Scientist: The surface in question is a patch of loops and strands on Pleckstrin homology domain-containing protein 1-like, from green plants. A nanobody covers it.

The target reads: MDAILRALGSGADPEDYAGLEFWSDPERVGWLTKQGEYIKTWRRRWFVLKQGKLLWFKESTVSRTSIPRGVIQVGHCLTVKGAEDTLNKPFSFEISTSDGCTMYFIADSDKEKEEWINSIGRCIVQHSRSVTDSEVVDYDSRP

The starting nanobody reads: EVQLVESGGGLVQAGGSLRLSCVASGIDISDDELAWYRQPPGNERDWVATILGDLTAYADSVKGRFTVSRDNAKNTLYLQMNSLEPEDTATYYCWDEDDAIWGQGTLVTVSS

A model of the two together, with the target as the first chain:
Amino acid sequence: MDAILRALGSGADPEDYAGLEFWSDPERVGWLTKQGEYIKTWRRRWFVLKQGKLLWFKESTVSRTSIPRGVIQVGHCLTVKGAEDTLNKPFSFEISTSDGCTMYFIADSDKEKEEWINSIGRCIVQHSRSVTDSEVVDYDSRP
Amino acid sequence: EVQLVESGGGLVQAGGSLRLSCVASGIDISDDELAWYRQPPGNERDWVATILGDLTAYADSVKGRFTVSRDNAKNTLYLQMNSLEPEDTATYYCWDEDDAIWGQGTLVTVSS
């Protein structure tokens, strides 16, 4: 089990974010449009990045009583990169996980897409149990 | 009060069938994305099936054996489980993706 890093997804169990104060002092927040993991429709969600977790909610008014629709353990992700060519959708990006899943997102602008990629990329480096040189260079290359 | 209540769990022999129900109160689930999850004893909660309108999706382990459906007049989500195997033993939960609500679960035990 330690060799397989689970990133999770929709339908988050409360244990998956236990002890995280996601409502307070987040590292990054904002609206993204995410493709459903099981039925591939596009849904707009409020995303919160904090302490190696990326959580999403129905509404932007996130409080301690809010229930995330899902959570990604960012340290269990392998890559984050643009996906415009794959999806033929502007401002799109993807996150791939060590358990073989790929999740797709659309930002509201190219600037927001790049900022999300950079923030998530730094989180992957910071929270990974192991980090390859090529992945670090690709996503955390800014001085 | 908004809640989802599962029922229909029980003990069956391998090869048997069960139909689970999830009744919603305090909300209308007609247009919602709804799912079944299950948690085997001592294990993590796993996705089983999802329904949104006429679209459905199933985990590979249950395809061809389980059917998710709903009856909007009764505000109820169903899971028809056929050809049950001991590996299907779990607590089954319904989930409303739109409103972020879990049910309290119903136990299914499949014996050899």
């Amino acid at each position: 089990m330690d060799a397989i890093l689970r990133a999770l997804g929709s339908g988050a169990d409360p244990e998956d974010y236990a002890g995280l104060e996601f409502w307070s002092d987040p590292e990054r927040v904002g609206w993204l449009t995410k493709q459903g993991e099981y039925i591939k429709t596009w849904r707009r969600r409020w995303f919160v990045l904090k302490q190696g977790k990326l959580l999403w909610f129905k509404e932007s008014t996130v409080s301690r009583t809010s229930i995330p629709r899902g959570v990604i353990q960012v340290g269990h992700c392998l890559t984050v990169k643009g996906a415009e060519d794959t999806l033929n959708k502007p401002f799109s990006f993807e996150i791939s996980t060590s358990d073989g899943c790929t999740m797709y997102f659309i930002a509201d602008s190219d600037k927001e897409k790049e900022e999300w990629i950079n923030s998530i990329g730094r989180c992957i480096v910071q929270h990974s149990r192991s980090v390859t040189d090529s992945e670090v260079v690709d996503y955390d290359s800014r001085p | 009060e908004v809640q989802l209540v599962e029922s229909g769990g029980g003990l069956v022999q391998a090869g048997g069938s069960l139909r689970l129900s999830c009744v919603a109160s305090g909300i209308d689930i007609s247009d919602d994305e709804l799912a079944w999850y299950r948690q085997p004893p001592g294990n993590e909660r796993d996705w089983v099936a999802t329904i949104l309108g006429d679209l459905t999706a199933y985990a590979d382990s249950v395809k061809g054996r389980f059917t998710v459906s709903r009856d909007n007049a009764k505000n109820t989500l169903y899971l028809q489980m056929n050809s049950l195997e001991p590996e299907d033993t779990a607590t089954y939960y319904c989930w409303d993706e739109d409103d972020a609500i879990w049910g309290q679960g119903t136990l299914v035990t499949v014996s050899s």

What does that patch offer?

Colleague: A basic strand region with R43, R45 and R69, a hydrophobic loop with Y38 and I39, and a stretch from R6 to D13. Numbering is sequential along each chain, with no antibody scheme. All structures and binding effects here are inferred by computation, not observed.

Scientist: Binder D98, in CDR3, forms a salt bridge with target R43 and a backbone hydrogen bond to target R69. What is the verdict on D98→P?

Colleague: Detrimental, by prediction, and the variant has no reliable pose. Proline removes the charge and constrains the backbone, and either could unsettle the loop. The starting design remains our template, the best so far.

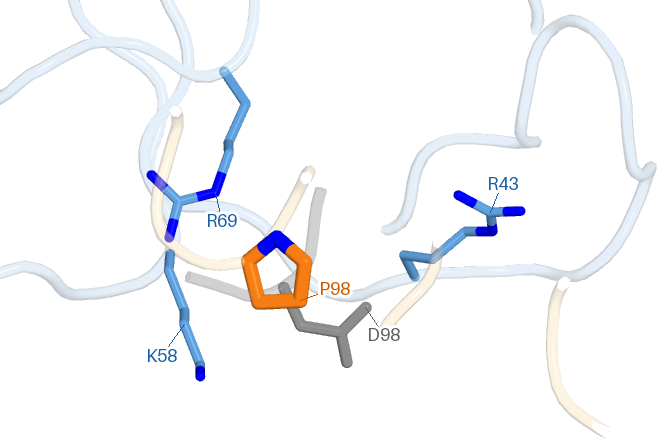
D98→P near target R43, K58 and R69, with the old side chain gray, the new one orange and target residues blue. Here and below, any dashes link polar atoms that lie close in one sampled model; the text counts only contacts that most of the models share.

Scientist: Binder T56, in CDR2, only grazes target I39. Does T56→H make the association less stable?

Colleague: No, predicted stability is about the same. Histidine also just brushes I39, so this position probably contributes little. The template keeps threonine.

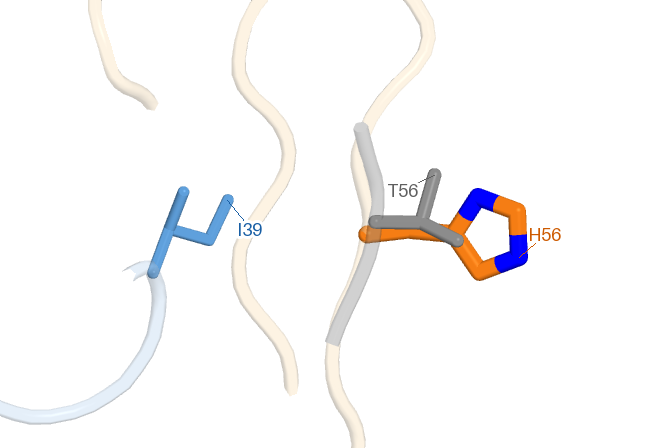
T56→H beside target I39.

Scientist: Back to binder D98, along with D99, which lightly touches target K58 and R69. Suppose D98→H/D99→M were introduced. What would happen to binding?

Colleague: It would likely improve, and this becomes the template. H98 gives up the R43 salt bridge, hydrogen-bonds to target K58 and keeps the backbone bond to R69, which M99 merely brushes. Binder E97 gains a salt bridge with K58. Elsewhere, binder W95 and W102 shift from target G11 to A12, and binder R45 loses its salt bridge with target D13. The new bonds to K58 may explain the gain, but neither mutation can be credited alone.

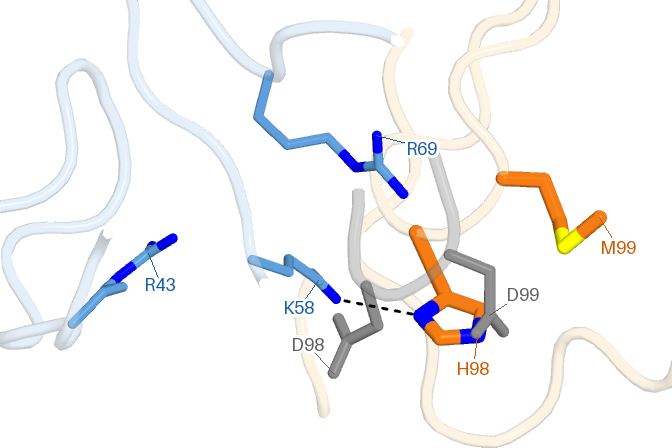
D98→H/D99→M with target R43, K58 and R69.

Scientist: Binder L52, in CDR2, rests against target I39. What follows from L52→E?

Colleague: Decline, and a steep one in the prediction, with no dependable pose. A carboxylate is presumably a poor partner for isoleucine's hydrocarbon side chain.

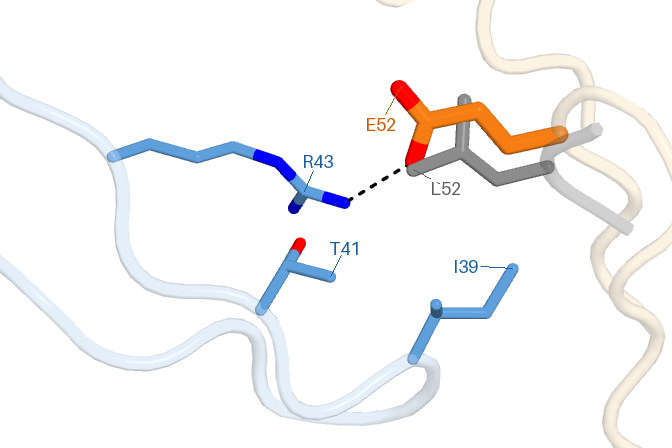
L52→E near target I39, T41 and R43.

Scientist: Would L52→G, at that same contact with I39, strengthen the grip?

Colleague: No, the modelled grip weakens sharply, and the binder's placement is uncertain. Glycine adds no charge, so the two variants together suggest that leucine's hydrophobic packing is what matters.

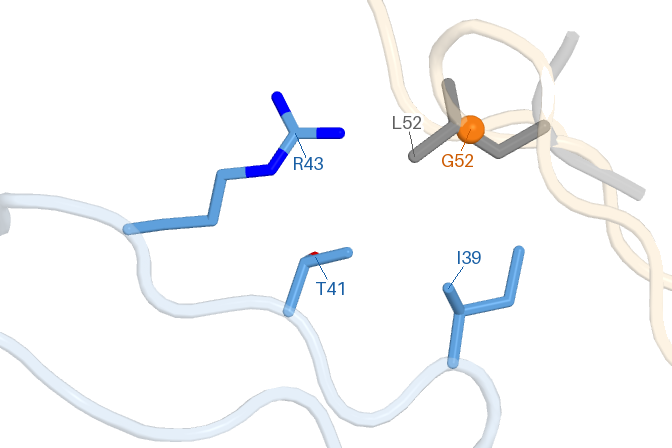
L52→G near target I39, T41 and R43.

Scientist: Binder A57, also in CDR2, lies against target Y38. Your verdict on A57→R?

Colleague: Strongly detrimental, as computed. No trustworthy pose emerges. A long, charged side chain may not fit where a methyl group meets the aromatic ring.

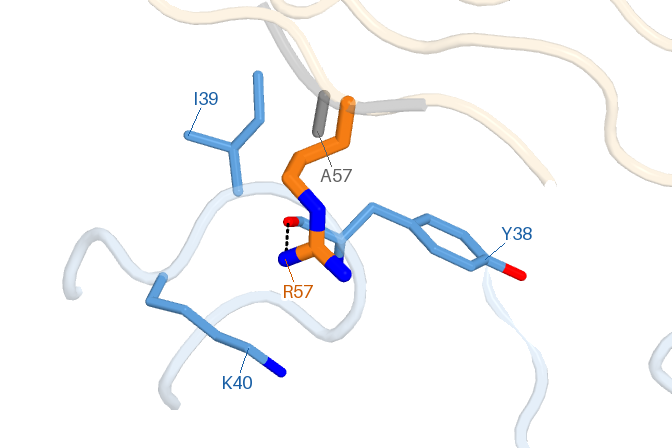
A57→R with target Y38, I39 and K40.

Scientist: Binder T50 is another CDR2 residue touching target I39. Does T50→I destabilize the association?

Colleague: Yes, it is predicted to be far less stable, without a settled pose. Isoleucine sounds suitable beside another isoleucine, but it is larger than threonine and lacks the hydroxyl. Either difference might matter.

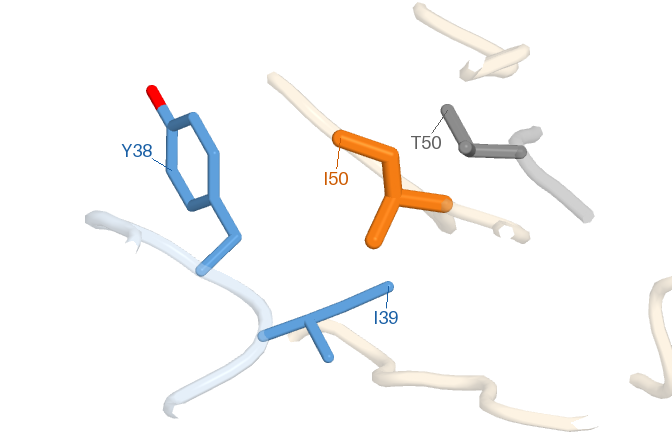
T50→I beside target Y38 and I39.

Scientist: Suppose binder A57, against target Y38, were changed by A57→M. How would binding respond?

Colleague: It would probably weaken greatly, and the model finds no convincing placement. Methionine is uncharged yet fares like arginine, which points to size as the shared problem.

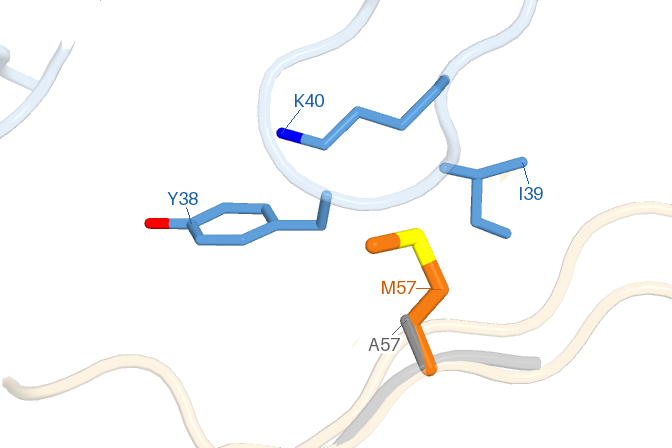
A57→M laid onto the template's pose, with target Y38, I39 and K40.

Scientist: Binder E97, in CDR3, forms salt bridges with target R45 and K58, packs against R69 and bonds to it through the backbone. Take A57→V/E97→D, which also alters the Y38 contact. One word?

Colleague: Decline. The predicted loss is large and the pose unresolved. Valine may crowd Y38, and the shorter aspartate may fall short of its basic partners, but this pair cannot separate the two effects.

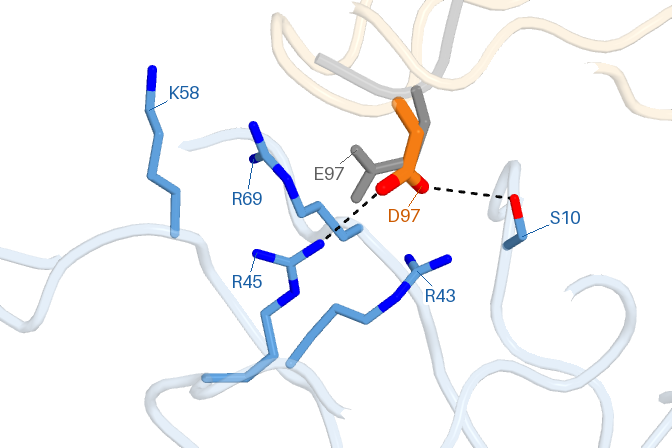
The E97→D mutation of this variant, with target S10, R43, R45, K58 and R69.

Scientist: Binder H98 bonds to target K58 and R69, while A100, also in CDR3, sits against target I67 and R69. Would H98→I/A100→L tighten the grip?

Colleague: No, the grip is expected to be much weaker, and no pose is credible. Isoleucine cannot make histidine's side-chain hydrogen bond, and leucine may be too bulky. Either or both could be responsible.

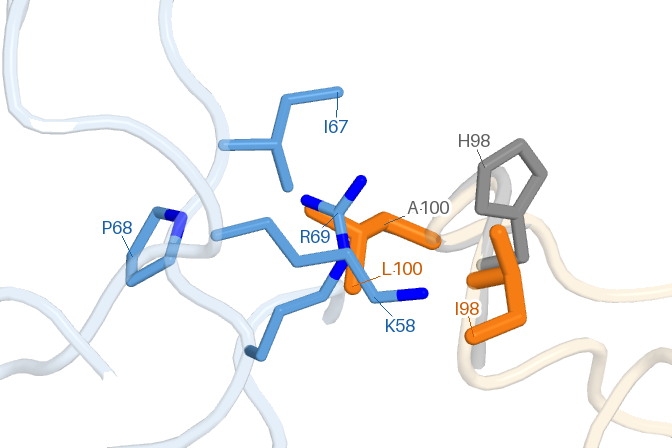
H98→I/A100→L laid onto the template's pose, with target K58, I67, P68 and R69.

Scientist: What is the verdict on E97→L alone, at the binder residue bridging target R45 and K58?

Colleague: Highly detrimental in the model, which cannot place the binder with confidence. Leucine can form neither salt bridge, so an acid that reaches these basic residues appears central.

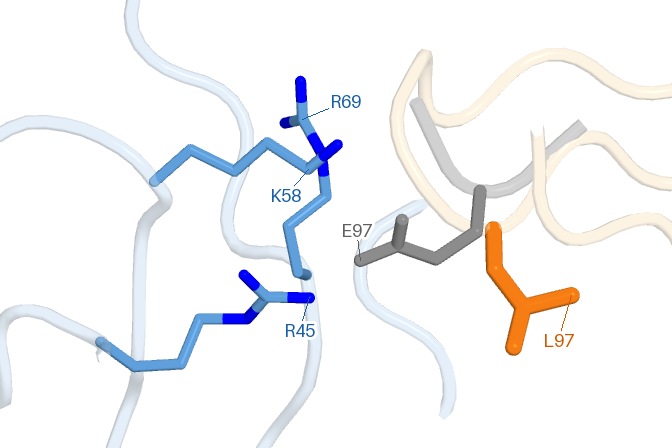
E97→L laid onto the template's pose, with target R45, K58 and R69.

Scientist: Does A100→Q, where the binder meets target I67 and R69, leave the complex less stable?

Colleague: Yes, much less stable by prediction, with the pose in doubt. Polar glutamine and nonpolar leucine both exceed alanine in size, so limited room is a plausible explanation.

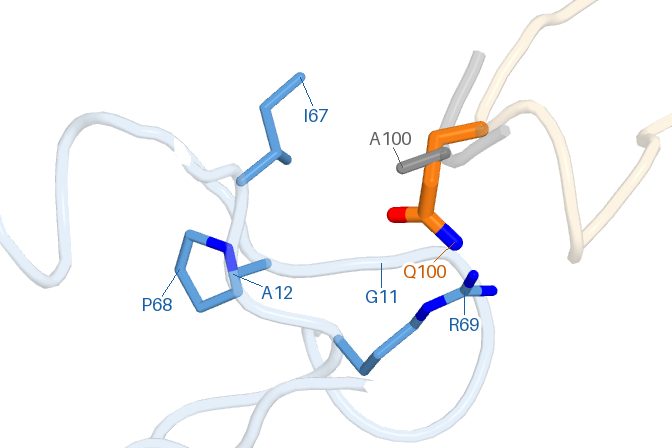
A100→Q with target G11, A12, I67, P68 and R69.

Scientist: Binder D54, in CDR2, has no lasting contact with the target. What would happen with D54→G?

Colleague: Binding would likely improve, so the template takes it. G54 makes no steady contact either, while binder W95 and W102 return from target A12 to G11. The contacts don't explain the gain. Glycine might ease a turn in the loop, but that is conjecture.

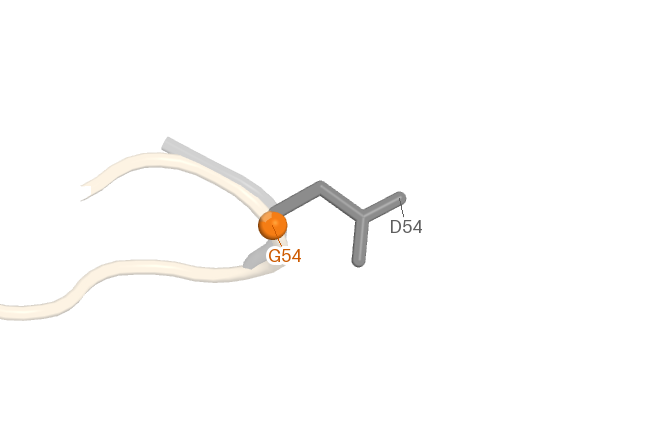
D54→G, with no target residue close enough to draw.

Scientist: Binder T56 skims target I39, and H98 bonds to target K58 and R69. Can you sum up T56→I/H98→L?

Colleague: Decline, according to the prediction. I56 has no steady contact. L98 retains the backbone bond to R69 but loses the hydrogen bond to K58, and binder E97 loses its K58 salt bridge too. Letting go of that lysine is the likelier cause, though I56 could contribute.

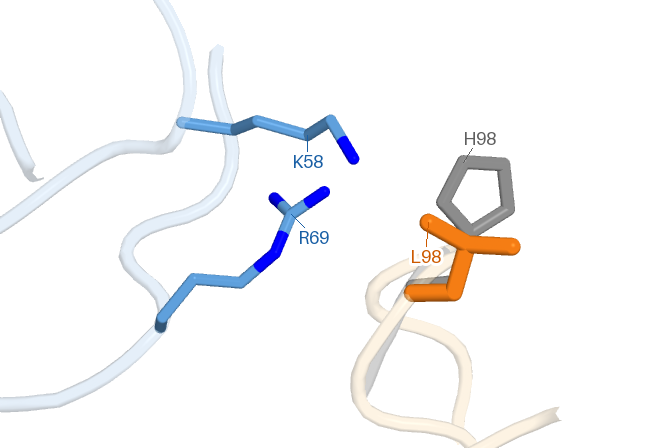
The H98→L mutation of this variant, with target K58 and R69.

Scientist: Would A100→G strengthen the binder's hold, given that the alanine contacts target I67 and R69?

Colleague: Yes, the computed hold strengthens, and G100 joins the template. It only grazes those two residues. Binder Y37 now packs against target S10 and G11 and hydrogen-bonds to the G11 backbone, while binder W95 and W102 lose their G11 packing. Less bulk may let the nanobody settle differently, consistent with the results for larger residues here.

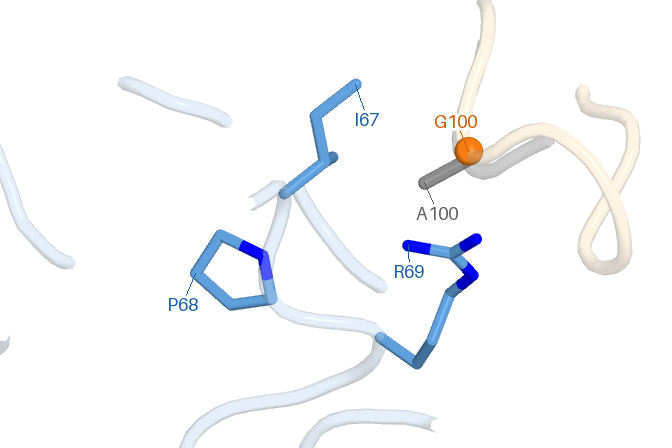
A100→G beside target I67, P68 and R69.

Scientist: Binder E33, in CDR1, makes a salt bridge with target R43. Your verdict on E33→S?

Colleague: Severely detrimental, the model says, and it offers no firm pose. Serine is short and neutral. With D98 already replaced, the mutation removes the remaining salt bridge to R43, which probably explains the loss.

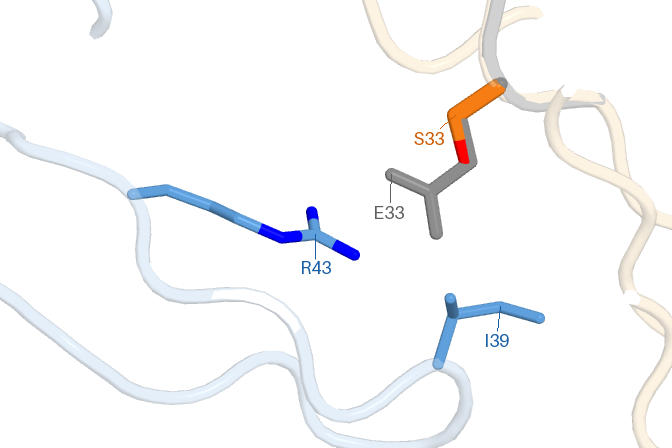
E33→S laid onto the template's pose, with target I39 and R43.

Scientist: Its CDR1 neighbor, L34, makes no consistent target contact. Does L34→M make the association less stable?

Colleague: No, it is predicted to become more stable, and this is the new template. M34 has no steady contact either. Binder W95 and W102 regain target G11, and binder Y37 moves its hydrogen bond from the G11 backbone to that of S10. Y37's packing on S10 goes, as does a backbone bond from binder R45 to S10. The effect seems indirect, perhaps through the nanobody's internal packing.

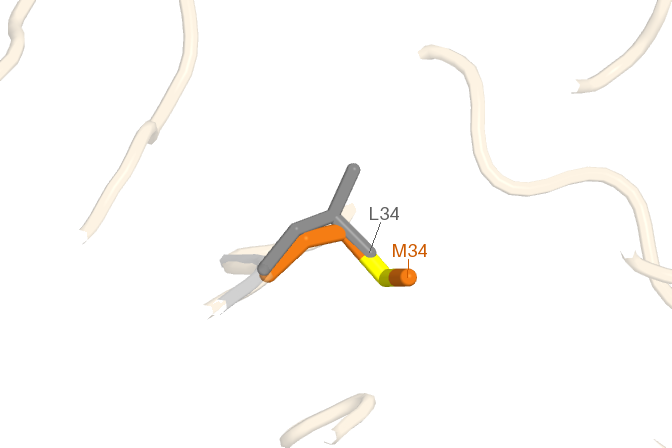
L34→M, with no target residue near enough to show.

Scientist: Binder M99 brushes target I67 and R69. Suppose we introduced M99→N?

Colleague: Binding would probably weaken, so methionine stays. N99 grazes only R69, and binder E97 loses its salt bridge with target K58. Binder Y37 switches its hydrogen bond back to target G11, and Y37's packing and binder R45's backbone bond with S10 return. Position 99 may matter through how it positions the rest of CDR3.

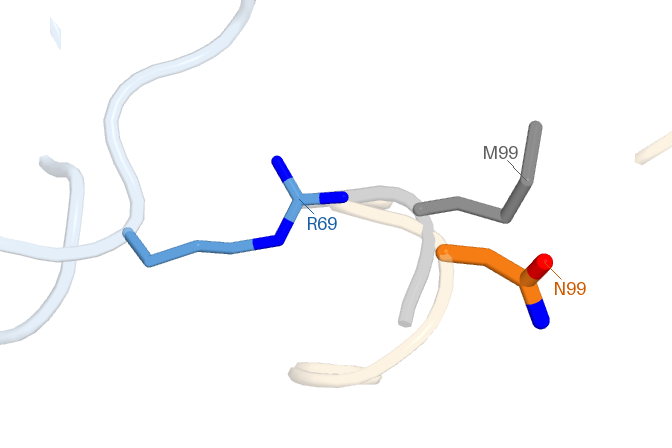
M99→N beside target R69.

Scientist: Which design comes out best overall?

Colleague: The one carrying L34→M/D54→G/D98→H/D99→M/A100→G. Its predicted binding is far better than the starting design's, and its interface is modelled with confidence.

Its sequence is: EVQLVESGGGLVQAGGSLRLSCVASGIDISDDEMAWYRQPPGNERDWVATILGGLTAYADSVKGRFTVSRDNAKNTLYLQMNSLEPEDTATYYCWDEHMGIWGQGTLVTVSS

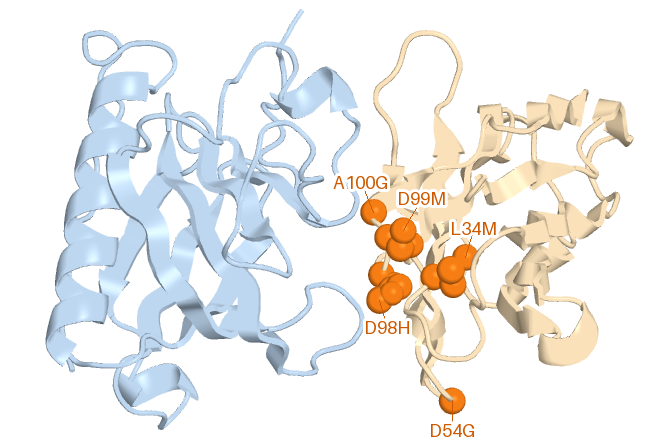
The final complex, with the target pale blue, the binder pale orange and side chains that differ from the start as orange spheres.

Scientist: So what does this target want from a binder?

Colleague: At the basic region, the predictions favor well-placed acids: binder E33 for target R43, and binder E97 for target R45 and K58. Binder H98 adds a hydrogen bond to K58, and the backbone at 97 and 98 bonds to target R69. Beside them, methionine is preferred to asparagine at 99, and glycine does best at 100.

At the hydrophobic loop, they favor a close fit: binder T50, L52 and L55 against target I39, and binder W47 and the small A57 against target Y38. Binder Y37, E44, R45, W95 and W102 cover the target's R6 to D13 stretch, though no variant tests them directly. Away from the contacts, binder M34 and G54 are favored for reasons that remain unclear.

The predictions argue against enlarging binder positions 50, 57 or 100, putting an acid or glycine at 52 or proline at 98, and removing the charge at 33 or 97. They also disfavor changes that break the bonds to target K58.